Biochemist: The target is the transcriptional regulator MraZ from Phycisphaerales: MLFTGSSEHTIDDKKRLSIASKHRSLLPQSVSAWYCVPWPTGVLRLYPEPTFMELANKWDDSLTPTDDQAQLMSTLFGFAERVEMDSGGRVRLPQKHLDLVGTGSAVVVLGAKNRLEVRSSEGWQDEEQKRFAELSKLVAGTTPSSGS

The starting minibinder is: NERRAFARALLFMMELSLEELGFDGEDFREELRERAEERMEEIEEEMEEEDPNPSEDEWQERMFRRMNRWFEGFLEELRNQ

The predicted pose of the binder on its target:
């Protein structure tokens, strides 16, 4: 599954978010749920259920079990919430997650390769410009021009 | 210990974010760890002065929100280099 593009949505008073048809259509028909994870970049990440299970297994496999590492994984997985799409293609977002990221009701849903990201629509156009400028700097910085 | 585990989970997510953005050298991760841990200590002191007995949910929310704002600034610095 490769999620791309963006769409604007409003989170309703029951905390439901519509998933755009262009994004829903990329899911296998057997997939009806996402995992919602608040992220320190000011977004909610929505992973398709099989994607999150795969990532969780990779993260768990890459750690040597210690009390601290077990506690880290327990906290991270306890933070994630499974959200099921209804027949209208909406998910109900946890209030705690909305409070943590502070999106408000007007949001943009962004395709981010293996996931969707939900962020406030406020200031998105300016942020999009910054991301384009950063992409240009990263391309310039990654070219082999060590003589400069 | 739950607070320490929360702080470590938050740092783990920030490190993943650096990697995803192409800042994946060990120098970036080390700078993030150092500065994020210093900022978390400052936030803990600020929060204790404001409310010495928050619920754990309140503590987590405040830590998350303040670190999120800090991390946005951290990324902005990297973008401007």
């Amino acid at each position: 599954m490769l999620f791309t593009g963006s769409s604007e949505h409003t989170i309703d008073d029951k905390k439901r978010l519509s998933i755009a048809s262009k994004h829903r259509s990329l899911l296998p028909q057997s997939v009806s749920a996402w995992y919602c994870v608040p992220w320190p970049t000011g977004v909610l990440r929505l992973y398709p259920e099989p994607t999150f299970m795969e990532l969780a297994n990779k993260w768990d496999d890459s750690l040597t079990p210690t009390d601290d590492q077990a506690q880290l994984m327990s906290t991270l997985f306890g933070f994630a919430e499974r959200v099921e799409m209804d027949s209208g293609g909406r998910v109900r977002l946890p209030q705690k997650h909305l409070d943590l990221v502070g999106t408000g009701s007007a949001v943009v849903v962004l395709g981010a390769k293996n996931r969707l990201e939900v962020r406030s629509s406020e200031g998105w156009q300016d942020e999009e410009q910054k991301r384009f400028a950063e992409l240009s700097k990263l391309v310039a910085g990654t070219t082999p021009s060590s003589g400069s | 210990n739950e607070r320490r585990a929360f702080a470590r989970a938050l740092l783990f997510m920030m490190e993943l974010s650096l990697e995803e953005l192409g800042f994946d050298g060990e120098d970036f991760r080390e700078e993030l760890r150092e500065r994020a841990e210093e900022r978390m200590e400052e936030i803990e002191e600020e929060m204790e002065e404001e409310d010495p007995n928050p619920s754990e949910d309140e503590w987590q929310e405040r830590m998350f929100r303040r670190m999120n704002r800090w991390f946005e600034g951290f990324l902005e610095e990297l973008r401007n280099q």

How does it sit?

Structural biologist: Its first helix lays Phe12, Met13 and Leu16 on a hydrophobic patch around target Trp39, Trp59 and Leu76, while Glu20 pairs with target Arg45 and Arg115. Its third helix sets Phe64 against target Pro38, Trp39 and Pro40. All structures and binding effects here are computed, not measured.

Biochemist: Is this binder improved by p.Ala5Glu/p.Phe6Met/p.Asn68Asp?

Structural biologist: It appears not; predicted binding worsens sharply. Asp68 hydrogen-bonds to the backbone of target Thr41 and Gly42, but Met6 misses target Thr75, and binder Leu10 and Phe71 leave target Pro40. Lost packing may outweigh the new bonds.

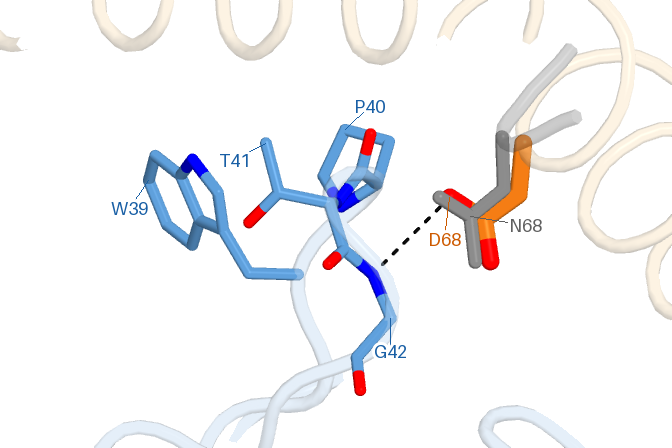
p.Asn68Asp beside target Pro40, Thr41 and Gly42, with the old side chain gray, the new orange and target residues blue. Throughout, dashed lines are the polar contacts of just the one model drawn; some don't hold up in repeat predictions, and the text doesn't count them.

Biochemist: How would a binder carrying p.Glu61Tyr/p.Arg65Ile fare?

Structural biologist: Likely worse than the parent sequence. Tyr61 adds packing on target Asp99, but Ile65 cannot make arginine's hydrogen bond to that residue's backbone, a plausible cost.

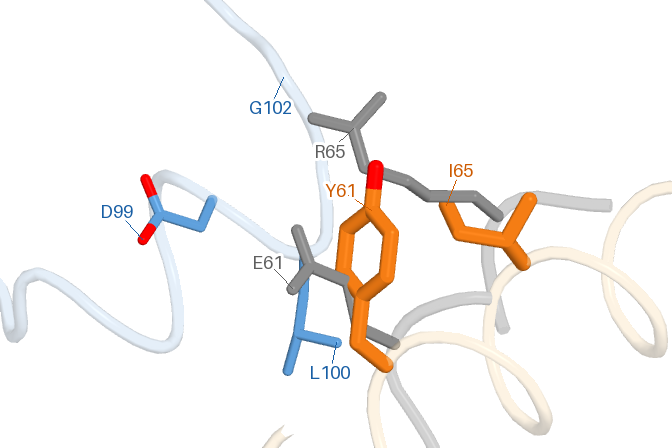
p.Glu61Tyr/p.Arg65Ile near target Asp99 and Leu100.

Biochemist: Before I order p.Asn68Arg/p.Glu72Met, does it hurt binding?

Structural biologist: No, it is predicted to help. The longer Arg68 hydrogen-bonds to the backbone of target Leu100 and Val101, and Met72 packs on target Thr41, where glutamate had no lasting contact. Either could contribute, and this becomes the parent sequence.

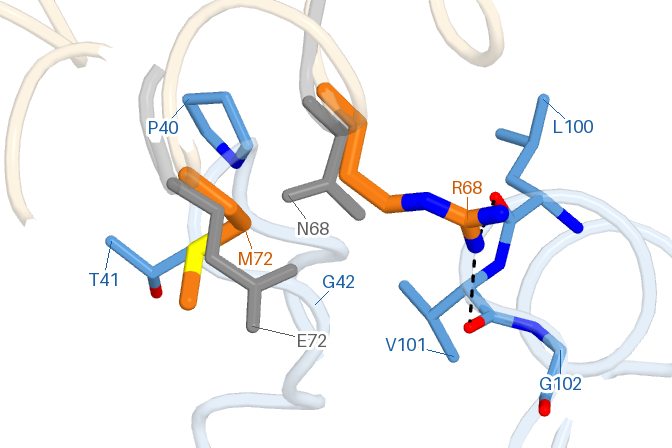
p.Asn68Arg/p.Glu72Met near target Thr41, Leu100 and Val101.

Biochemist: Does the p.Arg65Met/p.Arg68Ala/p.Phe71Trp variant retain less affinity?

Structural biologist: Yes, far less is predicted. The binder docks differently, with Met65 on target Leu55 and Trp59, Ala68 on target Phe77 and Trp71 on target Phe79. Removing both arginines' backbone hydrogen bonds may unseat the third helix.

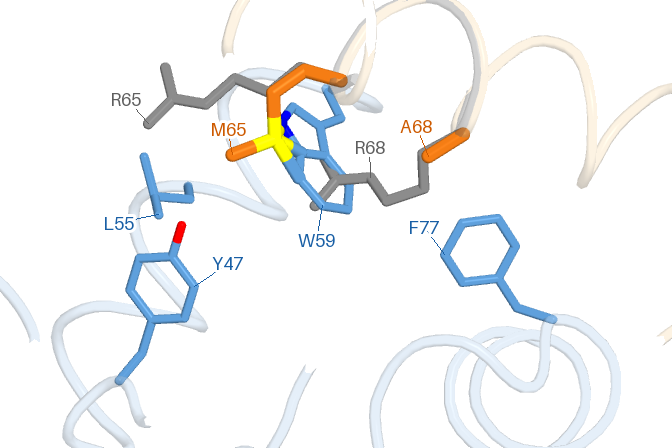
p.Arg68Ala/p.Arg65Met near target Leu55, Trp59 and Phe77, with the old binder laid onto the new pose.

Biochemist: Does p.Arg8Lys/p.Met13Phe/p.Leu16Ile make a better or a worse binder?

Structural biologist: Neither; predicted binding stays comparable. Phe13 additionally reaches target Val37 and Trp59, and Ile16 keeps leucine's contacts, while Lys8 loses the salt bridge to target Asp68. Gains and losses may cancel.

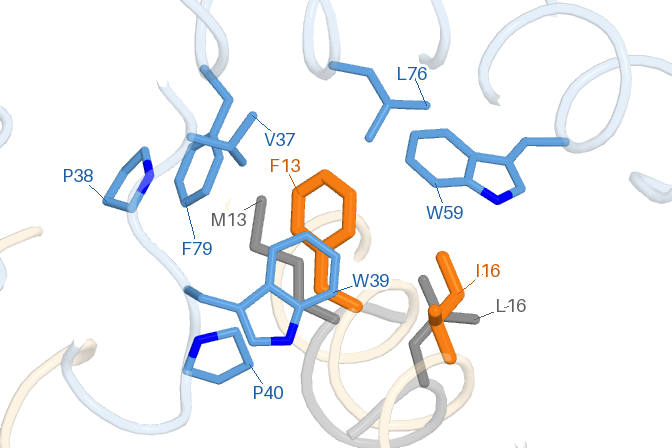
p.Met13Phe/p.Leu16Ile against target Val37, Trp39 and Trp59.

Biochemist: Would I regret ordering p.Arg4Tyr/p.Glu20Asp/p.Arg65Phe?

Structural biologist: Probably; predicted binding gets much worse. Asp20 keeps both salt bridges, but binder positions 4 and 8 lose theirs to target Asp68, and Phe65 forfeits the backbone bond to target Asp99. The aromatics seem poor substitutes for arginine here.

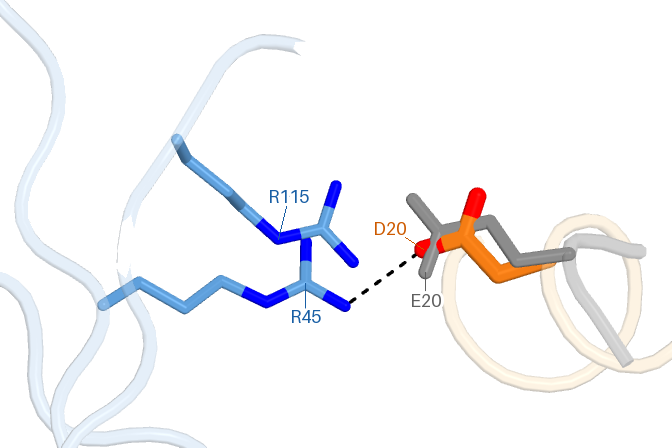
p.Glu20Asp facing target Arg45 and Arg115.

Biochemist: Does p.Arg4Pro/p.Glu20Ala/p.Arg79Gly improve the binder?

Structural biologist: Apparently not; computed binding falls steeply. Each replacement removes charge pairing: position 4 with target Asp68, 20 with target Arg45 and Arg115, and 79 with target Glu127 and Glu134. Proline and glycine also tend to weaken helices.

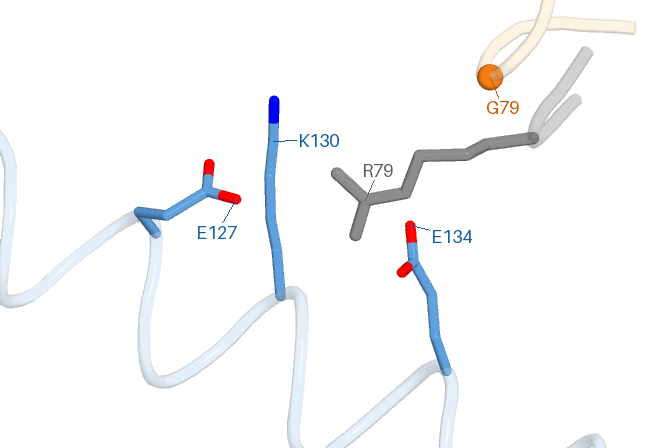
p.Arg79Gly near target Glu127 and Glu134.

Biochemist: How would p.Ala5Phe/p.Leu10Phe/p.Glu20Gly compare with the parent sequence?

Structural biologist: Likely far worse. The binder cannot be placed reliably, so contacts offer no explanation. Glycine cannot pair with the target's arginines, and the added rings might crowd the first helix.

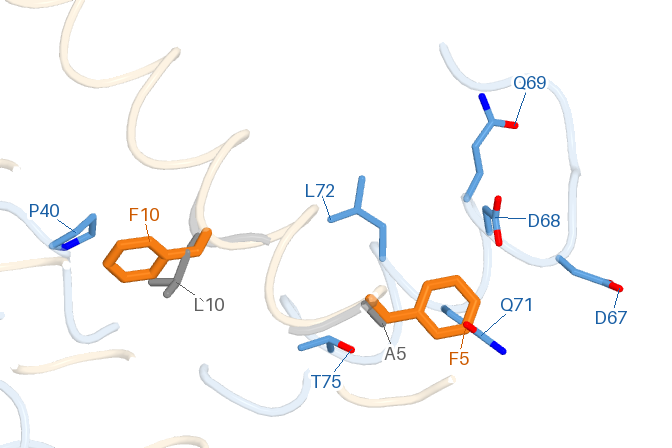
p.Ala5Phe/p.Leu10Phe near target Gln71 and Pro40, with the variant laid onto the earlier design's pose.

Biochemist: Does p.Met14Gln/p.Ser17Thr/p.Glu61Ile hurt binding?

Structural biologist: No, it helps in the model, and all three replacements carry forward. Gln14 still rests on target Pro40, and Thr17 keeps the hydrogen bond to target Trp39. Ile61 packs on target Asp99 and Leu100, perhaps usefully removing an acid near that aspartate. Binder Arg68 loses its bond to target Leu100, so that bond seems dispensable.

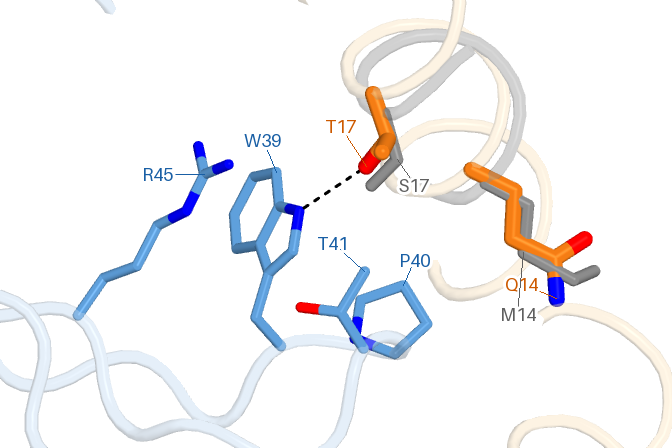
p.Ser17Thr/p.Met14Gln beside target Trp39 and Pro40.

Biochemist: Does the p.Ala5Asn/p.Arg8His variant hold less affinity?

Structural biologist: No, about the same is expected. Asn5 keeps alanine's contacts with target Gln71 and Thr75. His8 gives up the salt bridge to target Asp68, again suggesting that the binder can spare it.

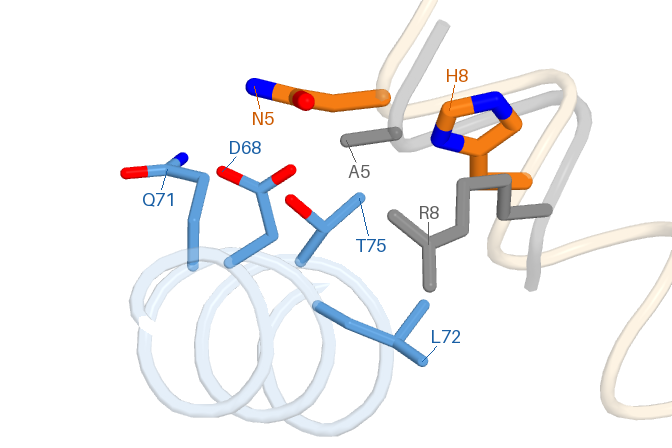
p.Ala5Asn/p.Arg8His near target Asp68, Gln71 and Thr75.

Biochemist: Is the binder better or worse with p.Ala5Ser/p.Met13Leu/p.Leu75Ile?

Structural biologist: Neither; it stays comparable in the prediction. Ser5 adds a hydrogen bond to target Gln71, Leu13 covers the same hydrophobic residues as methionine, and position 75 only grazes target Thr41 either way.

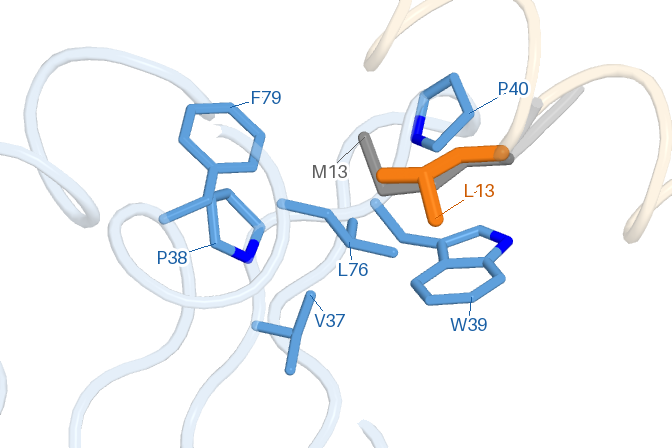
p.Met13Leu against target Trp39, Pro40, Leu76 and Phe79.

Biochemist: Is p.Ala5Tyr/p.Ala9Tyr an order I'd regret?

Structural biologist: Probably; modelled binding gets worse. The tyrosines hydrogen-bond to target Gln71 and the backbone of target Pro38, but both leave target Thr75. Binder Phe12 also loses target Trp59, and Glu20 loses target Arg115, so their bulk may displace the helix.

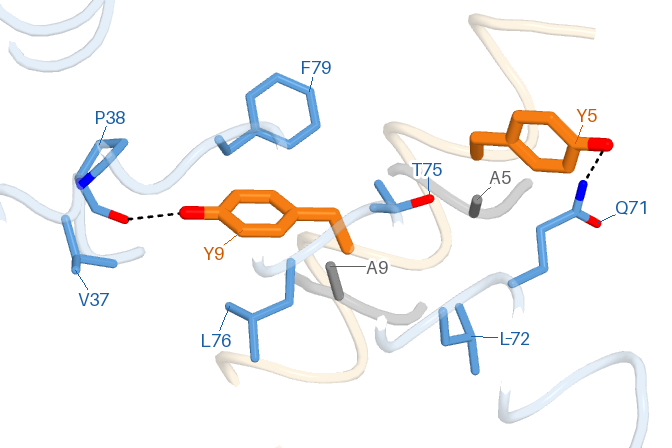
p.Ala9Tyr/p.Ala5Tyr near target Pro38, Gln71 and Thr75.

Biochemist: Is the binder improved by p.Ala9Arg/p.Phe64Met?

Structural biologist: It appears not; predicted binding drops greatly. Met64 misses target Pro40 and Val101, which the ring covered. Arg9 brings charge against target Phe79, and binder Phe12 again leaves target Trp59. Either replacement could be responsible.

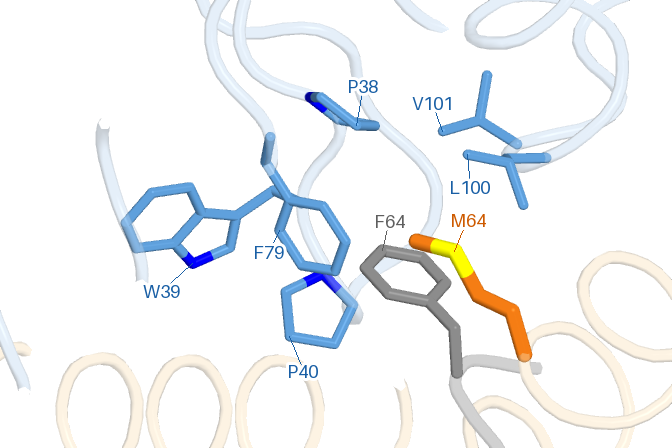
p.Phe64Met among target Pro38, Trp39, Pro40 and Val101.

Biochemist: How would the binder fare with p.Ala5Ser/p.Ala9Val/p.Met13Leu?

Structural biologist: Likely better, and this becomes the parent sequence. Alanine at position 9 touched only target Thr75; valine also reaches target Leu72, Leu76 and Phe79, while Leu13 cedes the last two. Ser5 and Leu13 appeared earlier in a neutral variant, alongside Ile75, so Val9 filling this hydrophobic hollow is the likeliest explanation.

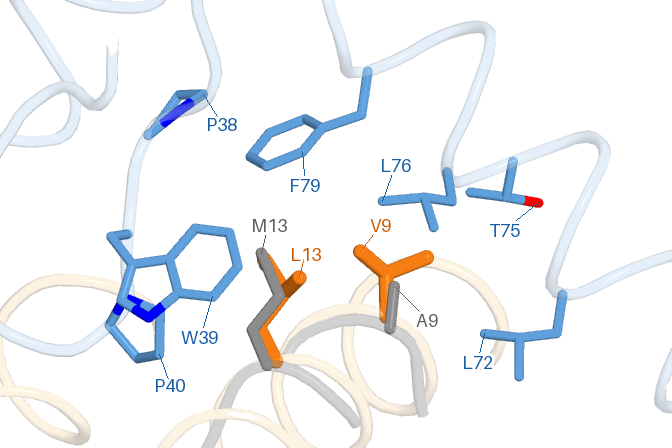
p.Met13Leu/p.Ala9Val against target Leu72, Thr75, Leu76 and Phe79.

Biochemist: Would p.Phe12Val/p.Gln14Phe harm binding?

Structural biologist: Yes, predicted binding suffers. Phe12 spans target Trp59, Leu72, Met73 and Leu76, whereas valine reaches only Leu72, probably leaving a gap. Phe14, like glutamine, simply rests on target Pro40.

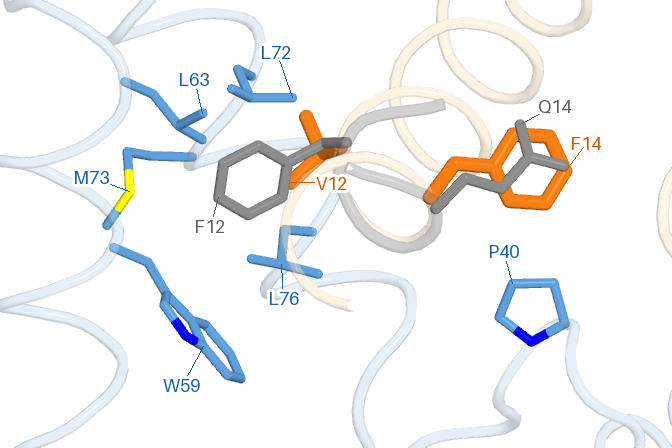
p.Phe12Val/p.Gln14Phe near target Pro40, Trp59, Leu72 and Leu76.

Biochemist: Does the p.Arg68Leu/p.Phe71Trp/p.Glu76Ala variant retain less affinity?

Structural biologist: Yes, much less by prediction. Trp71 only brushes target Pro40 and Thr41, where phenylalanine packed, and Ala76 loses a faint contact with target Lys130. Leu68 still packs on that loop, so contacts only partly explain so large a drop.

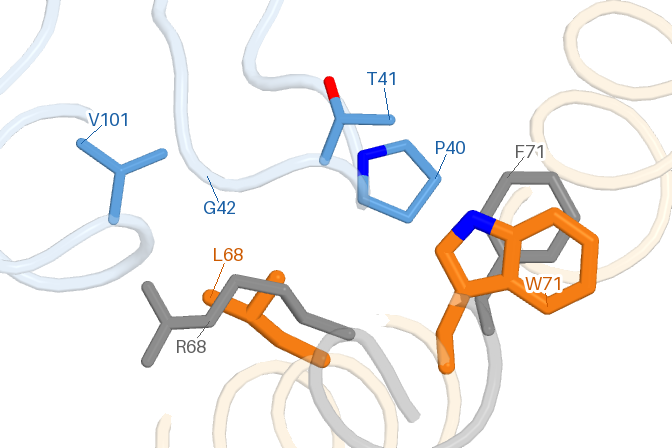
p.Arg68Leu/p.Phe71Trp beside target Pro40, Thr41 and Gly42.

Biochemist: Which design comes out best overall?

Structural biologist: The one carrying p.Ala5Ser/p.Ala9Val/p.Met13Leu/p.Met14Gln/p.Ser17Thr/p.Glu61Ile/p.Asn68Arg/p.Glu72Met. It is predicted to bind far better than the starting design, with a confidently modelled interface.

Its sequence is: NERRSFARVLLFLQELTLEELGFDGEDFREELRERAEERMEEIEEEMEEEDPNPSEDEWQIRMFRRMRRWFMGFLEELRNQ

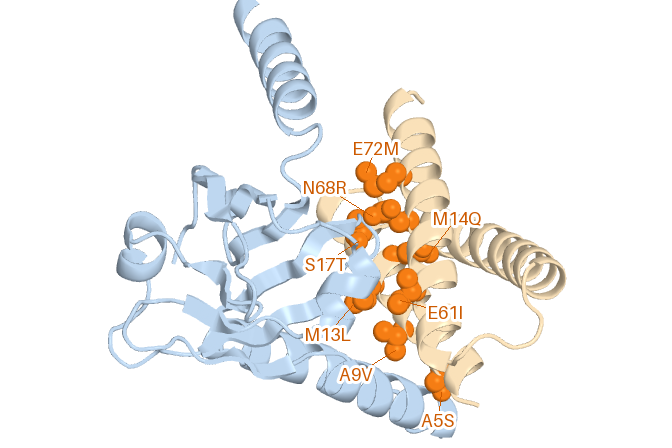
The final complex, with the target pale blue, the binder pale orange and side chains that differ from the start as orange spheres.

Biochemist: What does this target want from a binder?

Structural biologist: The predictions favor well-fitted hydrophobic side chains flanked by polar anchors, though replacements came in groups, so individual roles are inferred. On the binder's first helix, that means a compact valine at 9, phenylalanine at 12, and nonpolar residues at 13 and 16, covering target Trp39, Trp59, Leu72 and Leu76. A hydroxyl at 17 bonds to target Trp39, and glutamate at 20 meets target Arg45 and Arg115. Positions 5 and 8 allow modest changes.

On the third helix, they favor Phe64, Arg68, Phe71 and Met72 around the target's Pro40 loop, with Ile61 and Arg65 by target Asp99 and Leu100. They disfavor aromatics at binder position 5, tyrosine or arginine at 9, shrinking 12 or 64, tryptophan at 71, and stripping the charged side chains from 20, 65 or 68.